Interviewer: How does an antibody grip a surface where acidic side chains, which are costly to strip of water, lie beside greasy ones? That is the problem at this site on an exonuclease domain-containing protein from the Bacillus cereus group.

The target sequence is: MDRDQFVLLDTETIGLTLTDQIIEISVIDLNGNILLNSLVKPTINIPAEAASIHGITNAMVHDAPSWKAIYKELREVTVGKTLLIYNDEYDIGMIENTCIANKIEFKNLRILNPNVL

The starting antibody Fv is: VH: EVQLVESGGGLVQPGGSLRLSCAASGFTFSYYRIHWVRQAPGKGLEWVAYIKASDDLTDYADSVKGRFTISADTSKNTAYLQMNSLRAEDTAVYYCSRAAKDRDGGLLLLYWGQGTLVTVSS VL: DIQMTQSPSSLSASVGDRVTITCRASQAISNLLAWYQQKPGKAPKLLIYAASNLQSGVPSRFSGSGSGTDFTLTISSLQPEDFATYYCQSTDSTPTFGQGTKVEIK

Modelled complex:
């Protein structure tokens, strides 16, 4: 198996709603190398109850990069790669929600959901 | 911003056919499941079928298997429900819905159209 | 094939009342349960998913509880706009709806 063609994605969102924005994202390869790891400045405040759950506060994201900058990096580190995502409809939904909130066109990503094979 | 608009409903005789359309906008059509859910007059909701175009996945309720076919044209952001061998019990408002999944993999019908009425009557 | 049974099928209540609706799954479904509200002539609207999580824009008077087979939707203080029909849905591999509970003005 060629491990070099795959990457793994992990995100944290403002809260638990199905329309929340991403506030933290990481991408790693299958060897554990970090390709992207960043907080993201959301377009709205993080409610205190959400911050108590995931530990990411408004102060922590105040100077974080915008989603525009982070999405560009996401596209760059995934060029020629396939994202392995077990719950792809959830994670794709969060990425697209965050694109919409920042007025950025969501573009196709190459995704493999191992459960669909 | 997300919109779903059903069309193609009408009056049809038993044994007839009808094709419904679900025109979608405001999201990347192929990545999400598009569901058809129907509601007979004065009755509850009944799931009918779904399509996920990116994976070529479809499934149907037992009550419509062999009679209904779901399809999609991703270039037009449109899902279709071809309904054949229609019966009186198929009379309903037909909704299309875009699904979402929660982080536990639960399937939610998050966005809905306003529905199109299908009447199967002599 | 999971079957969902709602109780009661209808109820009458006054503004300000606490309303409780139950949903029972024919087999254990963990927390894979959603609640919808439907007003006459309108499409359903998602209220709650994963048994207890409020969707965006849903008032905090709505709450959900339960896991396994027994689930409850509660409206802590009924408002005029809450008179509607409520459906539960199993959110596992194929969606299955309860038969609905109509909440009417007393």
């Amino acid at each position: 198996m060629d491990r070099d063609q795959f990457v793994l994605l992990d995100t944290e969102t403002i809260g638990l709603t199905l329309t929340d924005q991403i506030i933290e994202i990481s991408v790693i390869d299958l060897n554990g190398n970090i390709l992207l790891n960043s907080l993201v400045k959301p377009t709205i405040n993080i409610p205190a109850e959400a911050a108590s759950i995931h530990g990411i506060t408004n102060a922590m994201v105040h100077d974080a990069p915008s989603w525009k900058a982070i999405y560009k990096e996401l596209r760059e580190v995934t060029v020629g790669k396939t994202l392995l995502i077990y719950n792809d409809e959830y994670d794709i939904g969060m990425i697209e929600n965050t694109c919409i909130a920042n007025k950025i066109e969501f573009k196709n990503l190459r995704i493999l959901n191992p459960n669909v094979l | 911003e997300v919109q779903l608009v059903e069309s193609g409903g009408g009056l049809v005789q038993p044994g007839g056919s009808l094709r419904l359309s679900c025109a979608a906008s405001g999201f990347t059509f192929s990545y999400y499941r598009i569901h058809w859910v129907r509601q007979a007059p004065g009755k509850g909701l009944e799931w009918v079928a779904y399509i996920k175009a990116s994976d070529d996945l479809t499934d149907y309720a037992d009550s419509v298997k062999g009679r209904f076919t779901i399809s999609a044209d991703t270039s037009k952001n449109t899902a279709y429900l071809q309904m054949n061998s229609l019966r009186a019990e198929d009379t309903a408002v037909y909704y299309c819905s875009r699904a979402a999944k929660d982080r536990d993999g639960g399937l939610l019908l998050l966005y809905w159209g306003q529905g199109t009425l299908v009447t199967v009557s002599s | 094939d999971i079957q969902m049974t709602q109780s009661p099928s209808s109820l009458s209540a006054s503004v300000g009342d606490r309303v409780t609706i139950t949903c029972r799954a024919s087999q254990a479904i963990s927390n894979l349960l959603a609640w919808y509200q439907q007003k006459p002539g309108k499409a359903p609207k998602l209220l709650i998913y994963a048994a207890s999580n409020l969707q965006s824009g849903v008032p905090s008077r709505f709450s959900g509880s339960g896991s396994g087979t027994d689930f409850t939707l509660t409206i802590s203080s009924l408002q005029p706009e809450d008179f509607a029909t409520y459906y539960c849905q199993s959110t596992d591999s194929t969606p299955t709806f309860g038969q609905g509970t109509k909440v009417e003005i007393k």

Designer: All structures and binding effects here are computed predictions, not laboratory measurements. Binder residues are marked heavy or light, and numbering runs sequentially along each chain, without an antibody scheme. Each trial modifies the incumbent, the best design so far.

Interviewer: Heavy Arg33, in CDR-H1, forms a salt bridge with target Glu89. Would Arg33Gln bind better or worse than the start?

Designer: About the same, by prediction, so the start stays. Glutamine hydrogen-bonds to Glu89 while heavy Lys52 picks up the salt bridge, which probably compensates.

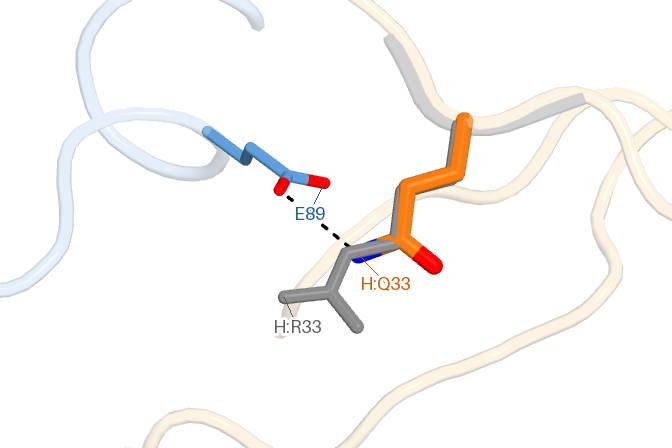
Heavy Arg33Gln beside target Glu89, with the old side chain gray, the new one orange and target residues blue. The close-ups each come from a single predicted structure, whose polar contacts are dashed; only those that persist from model to model count as bonds in the text.

Interviewer: Heavy Leu108, in CDR-H3, rests against target Leu18. How does Leu108Phe affect the bound state?

Designer: It is predicted to be destabilised, so leucine stays. The ring still meets Leu18 and contacts even appear elsewhere, which leaves the loss unexplained.

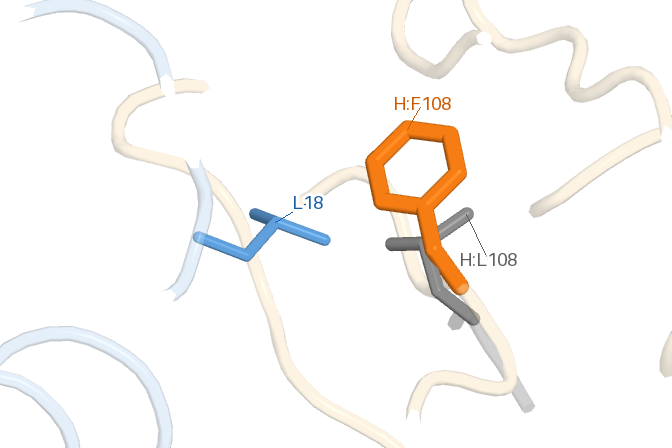
Heavy Leu108Phe beside target Leu18.

Interviewer: Light Tyr49, in the framework, lies against target Thr17 and Leu18 and hydrogen-bonds to the backbone of Leu16 and Thr17. What do you predict for Tyr49Phe?

Designer: Probably stronger engagement, and this becomes the incumbent. The ring keeps its packing without the hydrogen bonds. Perhaps those bonds never repay the cost of taking the hydroxyl out of water.

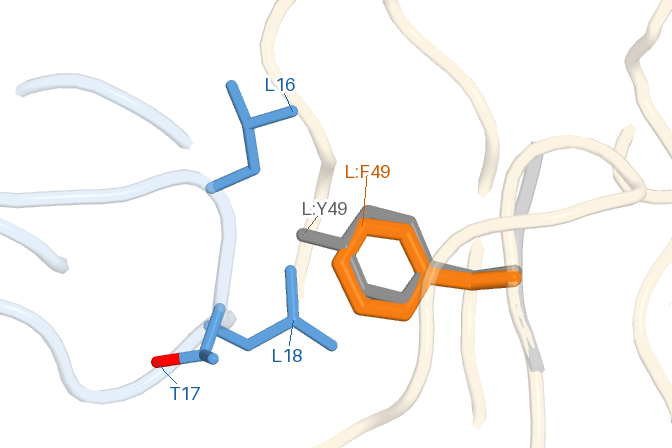
Light Tyr49Phe with target Leu16, Thr17 and Leu18.

Interviewer: In CDR-H1, heavy Phe27 grazes target Glu96, and heavy Arg33 pairs with target Glu89. Will Phe27Ile with Arg33Gln engage more strongly?

Designer: Yes, in the model, and both carry forward. Isoleucine settles against Glu96, while glutamine hardly reaches Glu89. Heavy Arg98 and Lys52 gain salt bridges to Glu96 and Glu89 respectively, though heavy Thr28 loses a hydrogen bond to Glu96. The earlier neutral result for Arg33Gln points toward isoleucine, but that swap is not isolated.

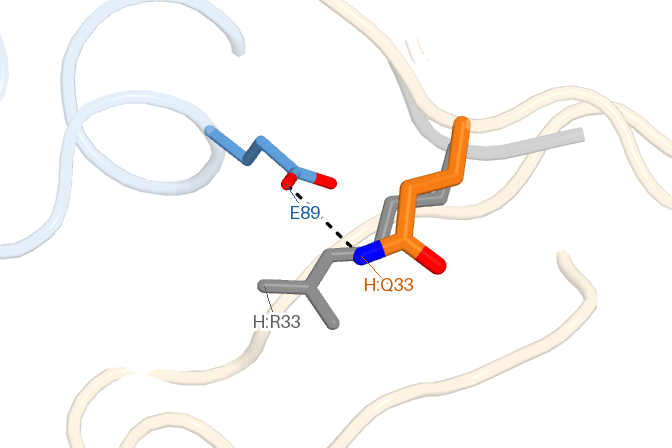
Heavy Arg33Gln beside target Glu89.

Interviewer: Heavy Thr28 contacts target Glu96 and Phe106, heavy Ser30 brushes target Asn108, and heavy Leu108 and Leu110 lean on target Leu18. What do Thr28Glu, Ser30Thr, Leu108Glu and Leu110Trp do to the complex?

Designer: They are predicted to weaken it greatly and are dropped. Each position keeps its contacts, and tryptophan adds target Thr19, but heavy Tyr31 loses target Phe106 and Asn108, and heavy Arg103 its bond to target Asn87. A carboxylate against Leu18 or near Glu96 may be costly, though no single swap can be blamed.

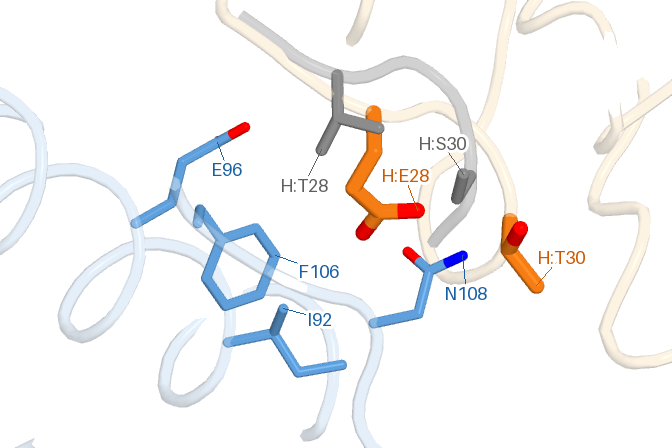
Heavy Thr28Glu and Ser30Thr with target Ile92, Glu96, Phe106 and Asn108.

Interviewer: Light Phe49 sits against target Thr17 and Leu18. Would the reversal, Phe49Tyr, bind better or worse than the incumbent?

Designer: Worse, as computed, so phenylalanine stays. The hydroxyl regains its bond to the target Leu16 backbone, yet the comparison again favors the plain ring. An extra hydrogen bond need not be a net gain.

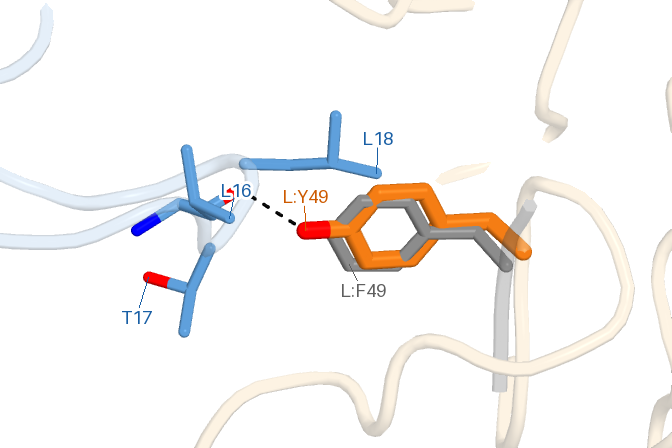
Light Phe49Tyr with target Leu16, Thr17 and Leu18.

Interviewer: Heavy Asp102, in CDR-H3, hydrogen-bonds through its backbone to target Asn87. How would you characterise the impact of Asp102Val?

Designer: The modelled bound state is severely destabilised, and aspartate stays. No reliable arrangement emerges, so contacts cannot explain it. Valine has the same backbone groups, but its branched, greasy side chain might disturb the loop's shape.

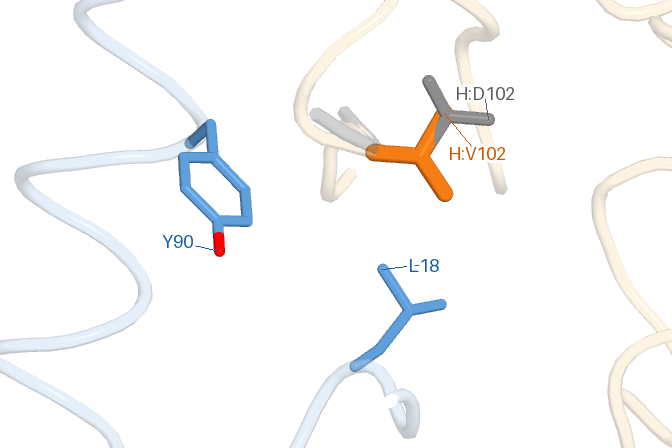
Heavy Asp102Val with target Leu18 and Tyr90.

Interviewer: Heavy Tyr32 hydrogen-bonds to target Ile92 and Glu96, heavy Asp55 lies near target Asp88, heavy Arg103 contacts target Asn87 and Tyr90, and light Phe49 covers target Thr17 and Leu18. Predict the consequence of heavy Tyr32Arg, Asp55Glu and Arg103Leu with light Phe49Asn.

Designer: Probably far weaker engagement, so none is kept. Heavy Arg32 pairs with Glu96, Leu103 keeps both contacts, and Glu55 still faces a like charge. Light Asn49 finds no lasting partner, and heavy Tyr31 leaves target Ile92, Phe106 and Asn108. Lost packing is a plausible cause.

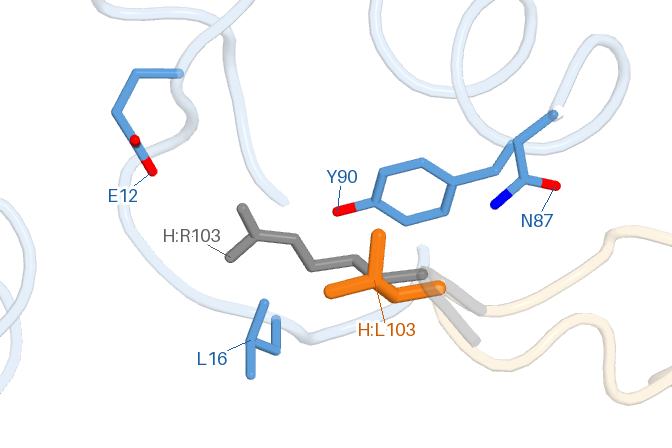
Heavy Arg103Leu with target Glu12, Leu16, Asn87 and Tyr90.

Interviewer: Heavy Gly26 skims target Ile100, and heavy Tyr32 contacts target Ile92, Gly93 and Glu96. In CDR-L2, light Leu54 grazes target Thr17 and light Ser56 rests on it. Will heavy Gly26Arg and Tyr32Leu with light Leu54Glu and Ser56Phe engage more strongly?

Designer: Yes, by prediction, making this the incumbent. Arginine hydrogen-bonds to the Ile100 backbone, and leucine trades tyrosine's hydrogen bonds for packing against target Glu89 and Ile92. Glutamate remains peripheral and phenylalanine lies on Thr17. Light Phe49 now reaches target Leu16, while heavy Asp102 loses its bond to target Asn87. CDR-H1 may fit the target helix better, but the credit belongs to the group.

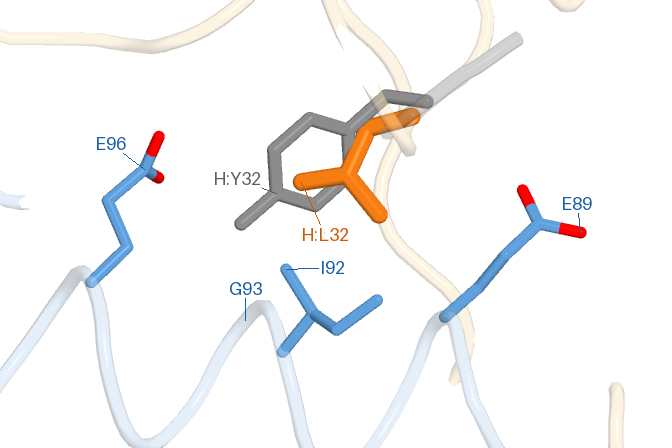
Heavy Tyr32Leu with target Glu89, Ile92, Gly93 and Glu96.

Interviewer: Heavy Asp102 now only brushes target Leu18, Asn87 and Tyr90, and light Phe56 lies on target Thr17. What do Asp102Ser and Phe56His do to the strength of the complex?

Designer: Nothing notable in the model, so the incumbent stands. Both new residues make only glancing contact. Heavy position 102 apparently needs no charge here, and a small polar residue may suit it where valine does not.

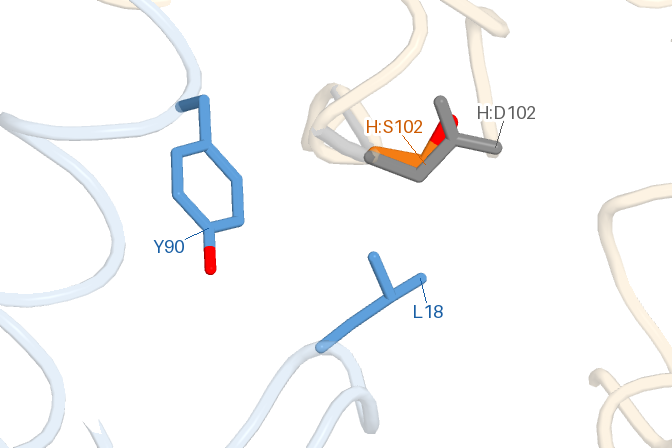
Heavy Asp102Ser with target Leu18 and Tyr90.

Interviewer: Heavy Lys52, in CDR-H2, forms salt bridges with target Asp88 and Glu89. Would Lys52His bind better or worse?

Designer: Neither, as predicted, and lysine stays. Histidine touches Glu89 without either bridge, and heavy Gln33 lets go of Glu89. However, heavy Asp55 no longer crowds the like charge of Asp88, and heavy Tyr31 regains target Phe106, so the effects may cancel.

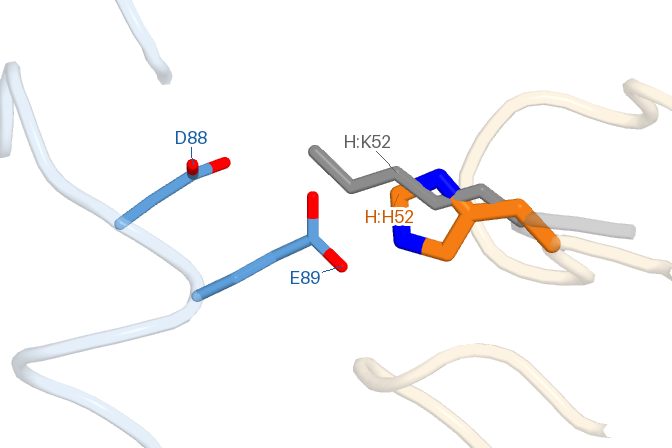
Heavy Lys52His with target Asp88 and Glu89.

Interviewer: Light Phe56 still rests on target Thr17. How does Phe56Ser affect the bound state?

Designer: Its computed stability is essentially unaltered, and phenylalanine remains. Serine also meets Thr17, although light Phe49 loses target Leu16. The ring at light position 56 therefore seems unnecessary for the earlier group's gain.

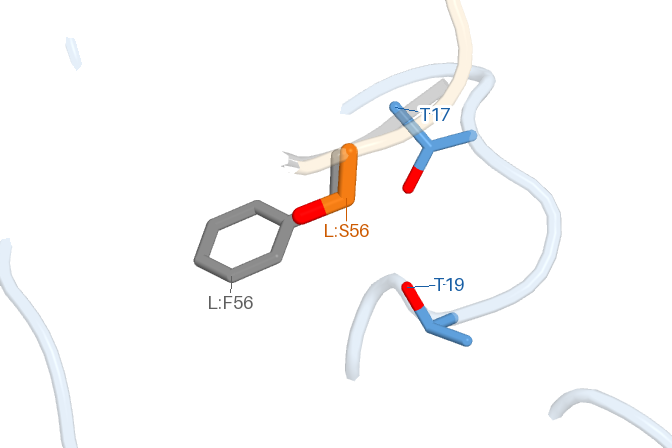
Light Phe56Ser with target Thr17 and Thr19.

Interviewer: Heavy Ala100 grazes target Leu18, heavy Leu110 presses on target Leu18 and Thr19, light Asn53 skims target Leu16, and light Phe56 covers target Thr17. What do you predict for heavy Ala100Pro and Leu110Met with light Asn53His and Phe56Asp?

Designer: Probably much weaker engagement, and all are discarded. The model cannot place this variant with confidence, so its contacts are unknown. Proline could distort CDR-H3 by restricting the backbone, but the other swaps may matter too.

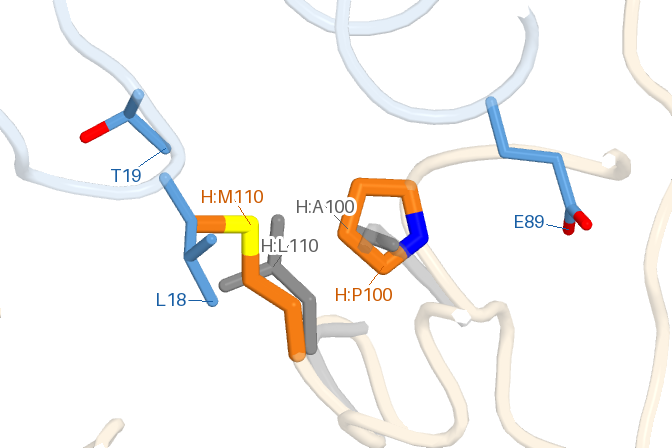
Heavy Leu110Met and Ala100Pro, laid onto the earlier design's pose, with target Leu18, Thr19 and Glu89.

Interviewer: Heavy Arg26 bonds to target Ile100, heavy Asp102 brushes target Asn87, light Phe49 spans target Leu16 to Leu18, and light Gln55 bonds to target Leu18 and Thr19. Will heavy Arg26Gly and Asp102Gly with light Phe49Tyr and Gln55Tyr engage more strongly?

Designer: No, far less strongly by prediction, so the incumbent holds. There is no trustworthy structure to inspect. Phe49Tyr is already unfavorable alone, and glycine may loosen the loops, but their shares cannot be separated.

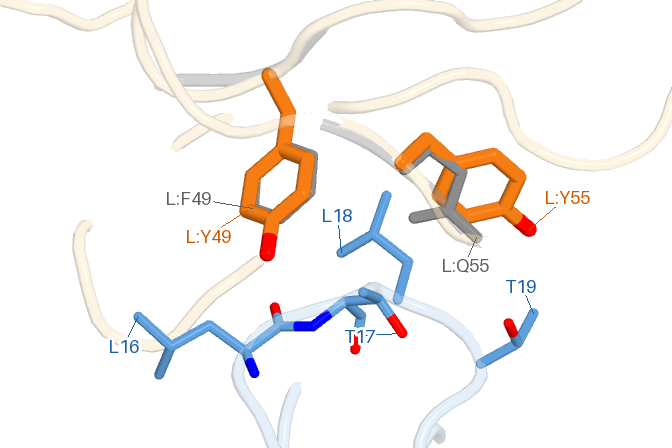
Light Phe49Tyr and Gln55Tyr, laid onto the earlier design's pose, with target Leu16, Thr17, Leu18 and Thr19.

Interviewer: Light Gln55, in CDR-L2, nestles against target Leu18 and hydrogen-bonds to its backbone and to target Thr19. What does Gln55Tyr alone do to the complex?

Designer: It is expected to weaken it sharply, so glutamine stays. Tyrosine touches both residues but makes neither hydrogen bond. The amide probably satisfies polar groups that a ring merely covers. This swap could also account for much of the previous trial's loss.

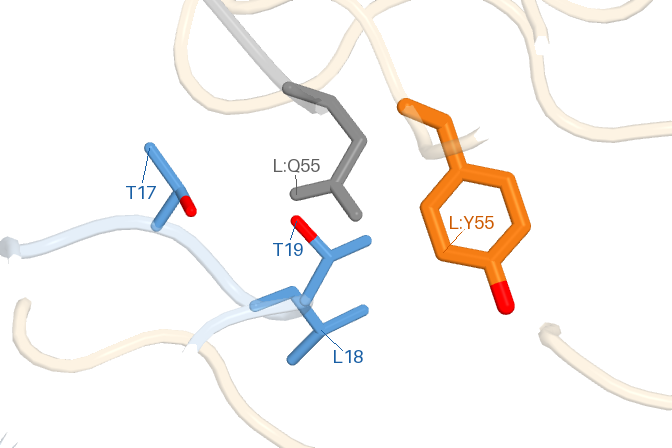
Light Gln55Tyr with target Thr17, Leu18 and Thr19.

Interviewer: Heavy Tyr31 lies on target Ile92 and Ile111 and bonds to the target Leu109 backbone. Heavy Arg98 pairs with target Glu96, heavy Asp102 grazes target Asn87, and heavy Leu110 meets target Leu18 and Thr19. How would you characterise Tyr31Gln, Arg98Gly, Asp102Glu and Leu110Met together?

Designer: The predicted bound state is greatly destabilised, and none carries forward. No dependable placement emerges. Removing an aromatic contact and a salt bridge together is a plausible cause, though neither is tested alone.

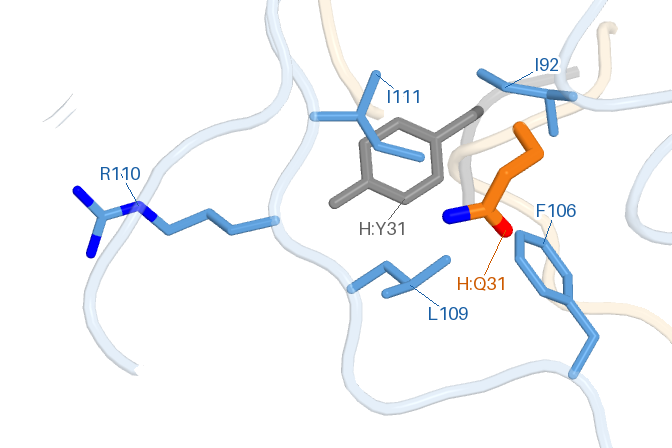
Heavy Tyr31Gln, laid onto the earlier design's pose, with target Ile92, Phe106, Leu109, Arg110 and Ile111.

Interviewer: Heavy Thr28 touches target Phe106 and bonds through its backbone to target Glu96. Predict the consequence of Thr28Ile.

Designer: Probably no change in engagement, so threonine stays. Isoleucine preserves both contacts, suggesting that the hydroxyl is dispensable.

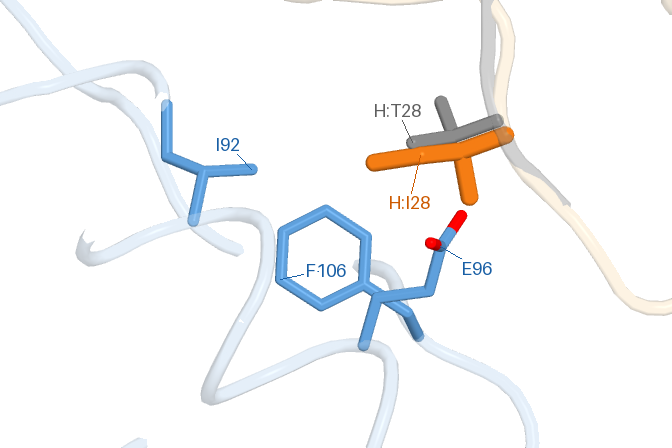
Heavy Thr28Ile with target Ile92, Glu96 and Phe106.

Interviewer: Which design is best overall?

Designer: The incumbent, carrying heavy Gly26Arg, Phe27Ile, Tyr32Leu and Arg33Gln with light Tyr49Phe, Leu54Glu and Ser56Phe. It is predicted to bind far better than the start, with a confidently modelled interface.

Its sequence is: VH: EVQLVESGGGLVQPGGSLRLSCAASRITFSYLQIHWVRQAPGKGLEWVAYIKASDDLTDYADSVKGRFTISADTSKNTAYLQMNSLRAEDTAVYYCSRAAKDRDGGLLLLYWGQGTLVTVSS VL: DIQMTQSPSSLSASVGDRVTITCRASQAISNLLAWYQQKPGKAPKLLIFAASNEQFGVPSRFSGSGSGTDFTLTISSLQPEDFATYYCQSTDSTPTFGQGTKVEIK

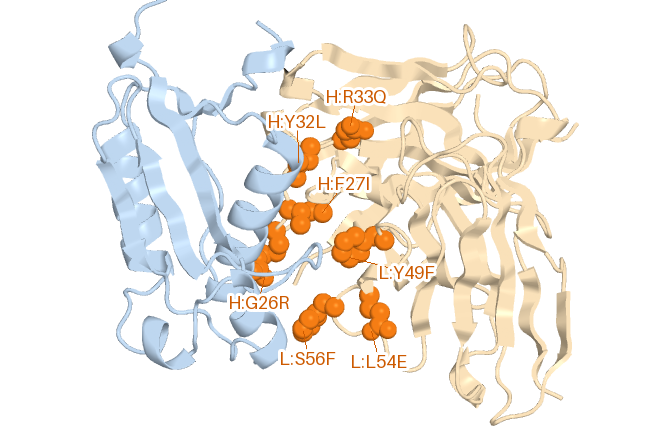
The whole final complex, with the target pale blue, the binder pale orange and side chains that differ from the start as orange spheres.

Interviewer: What does this target want from a binder?

Designer: At the target loop from Leu16 to Thr19, the predictions favor nonpolar packing with selected hydrogen bonds. Single swaps support phenylalanine over tyrosine at light 49, glutamine's amide at light 55, and leucine over phenylalanine at heavy 108.

Along the target helix, they favor aliphatic side chains at heavy 27 and 32, arginine at heavy 26, and keeping heavy Tyr31 and Arg98, though that evidence comes from grouped swaps. Heavy Lys101 and Arg103 also meet target Glu89 and Glu12 with opposite charges. Heavy 28, 33 and 52 and light 56 allow some variation, so not every salt bridge or ring is essential.

The predictions argue against tyrosine at light 49 or 55 and valine at heavy 102, where aspartate or serine serves. More tentatively, they disfavor an acid against target Leu18 and new proline or glycine in CDR-H3.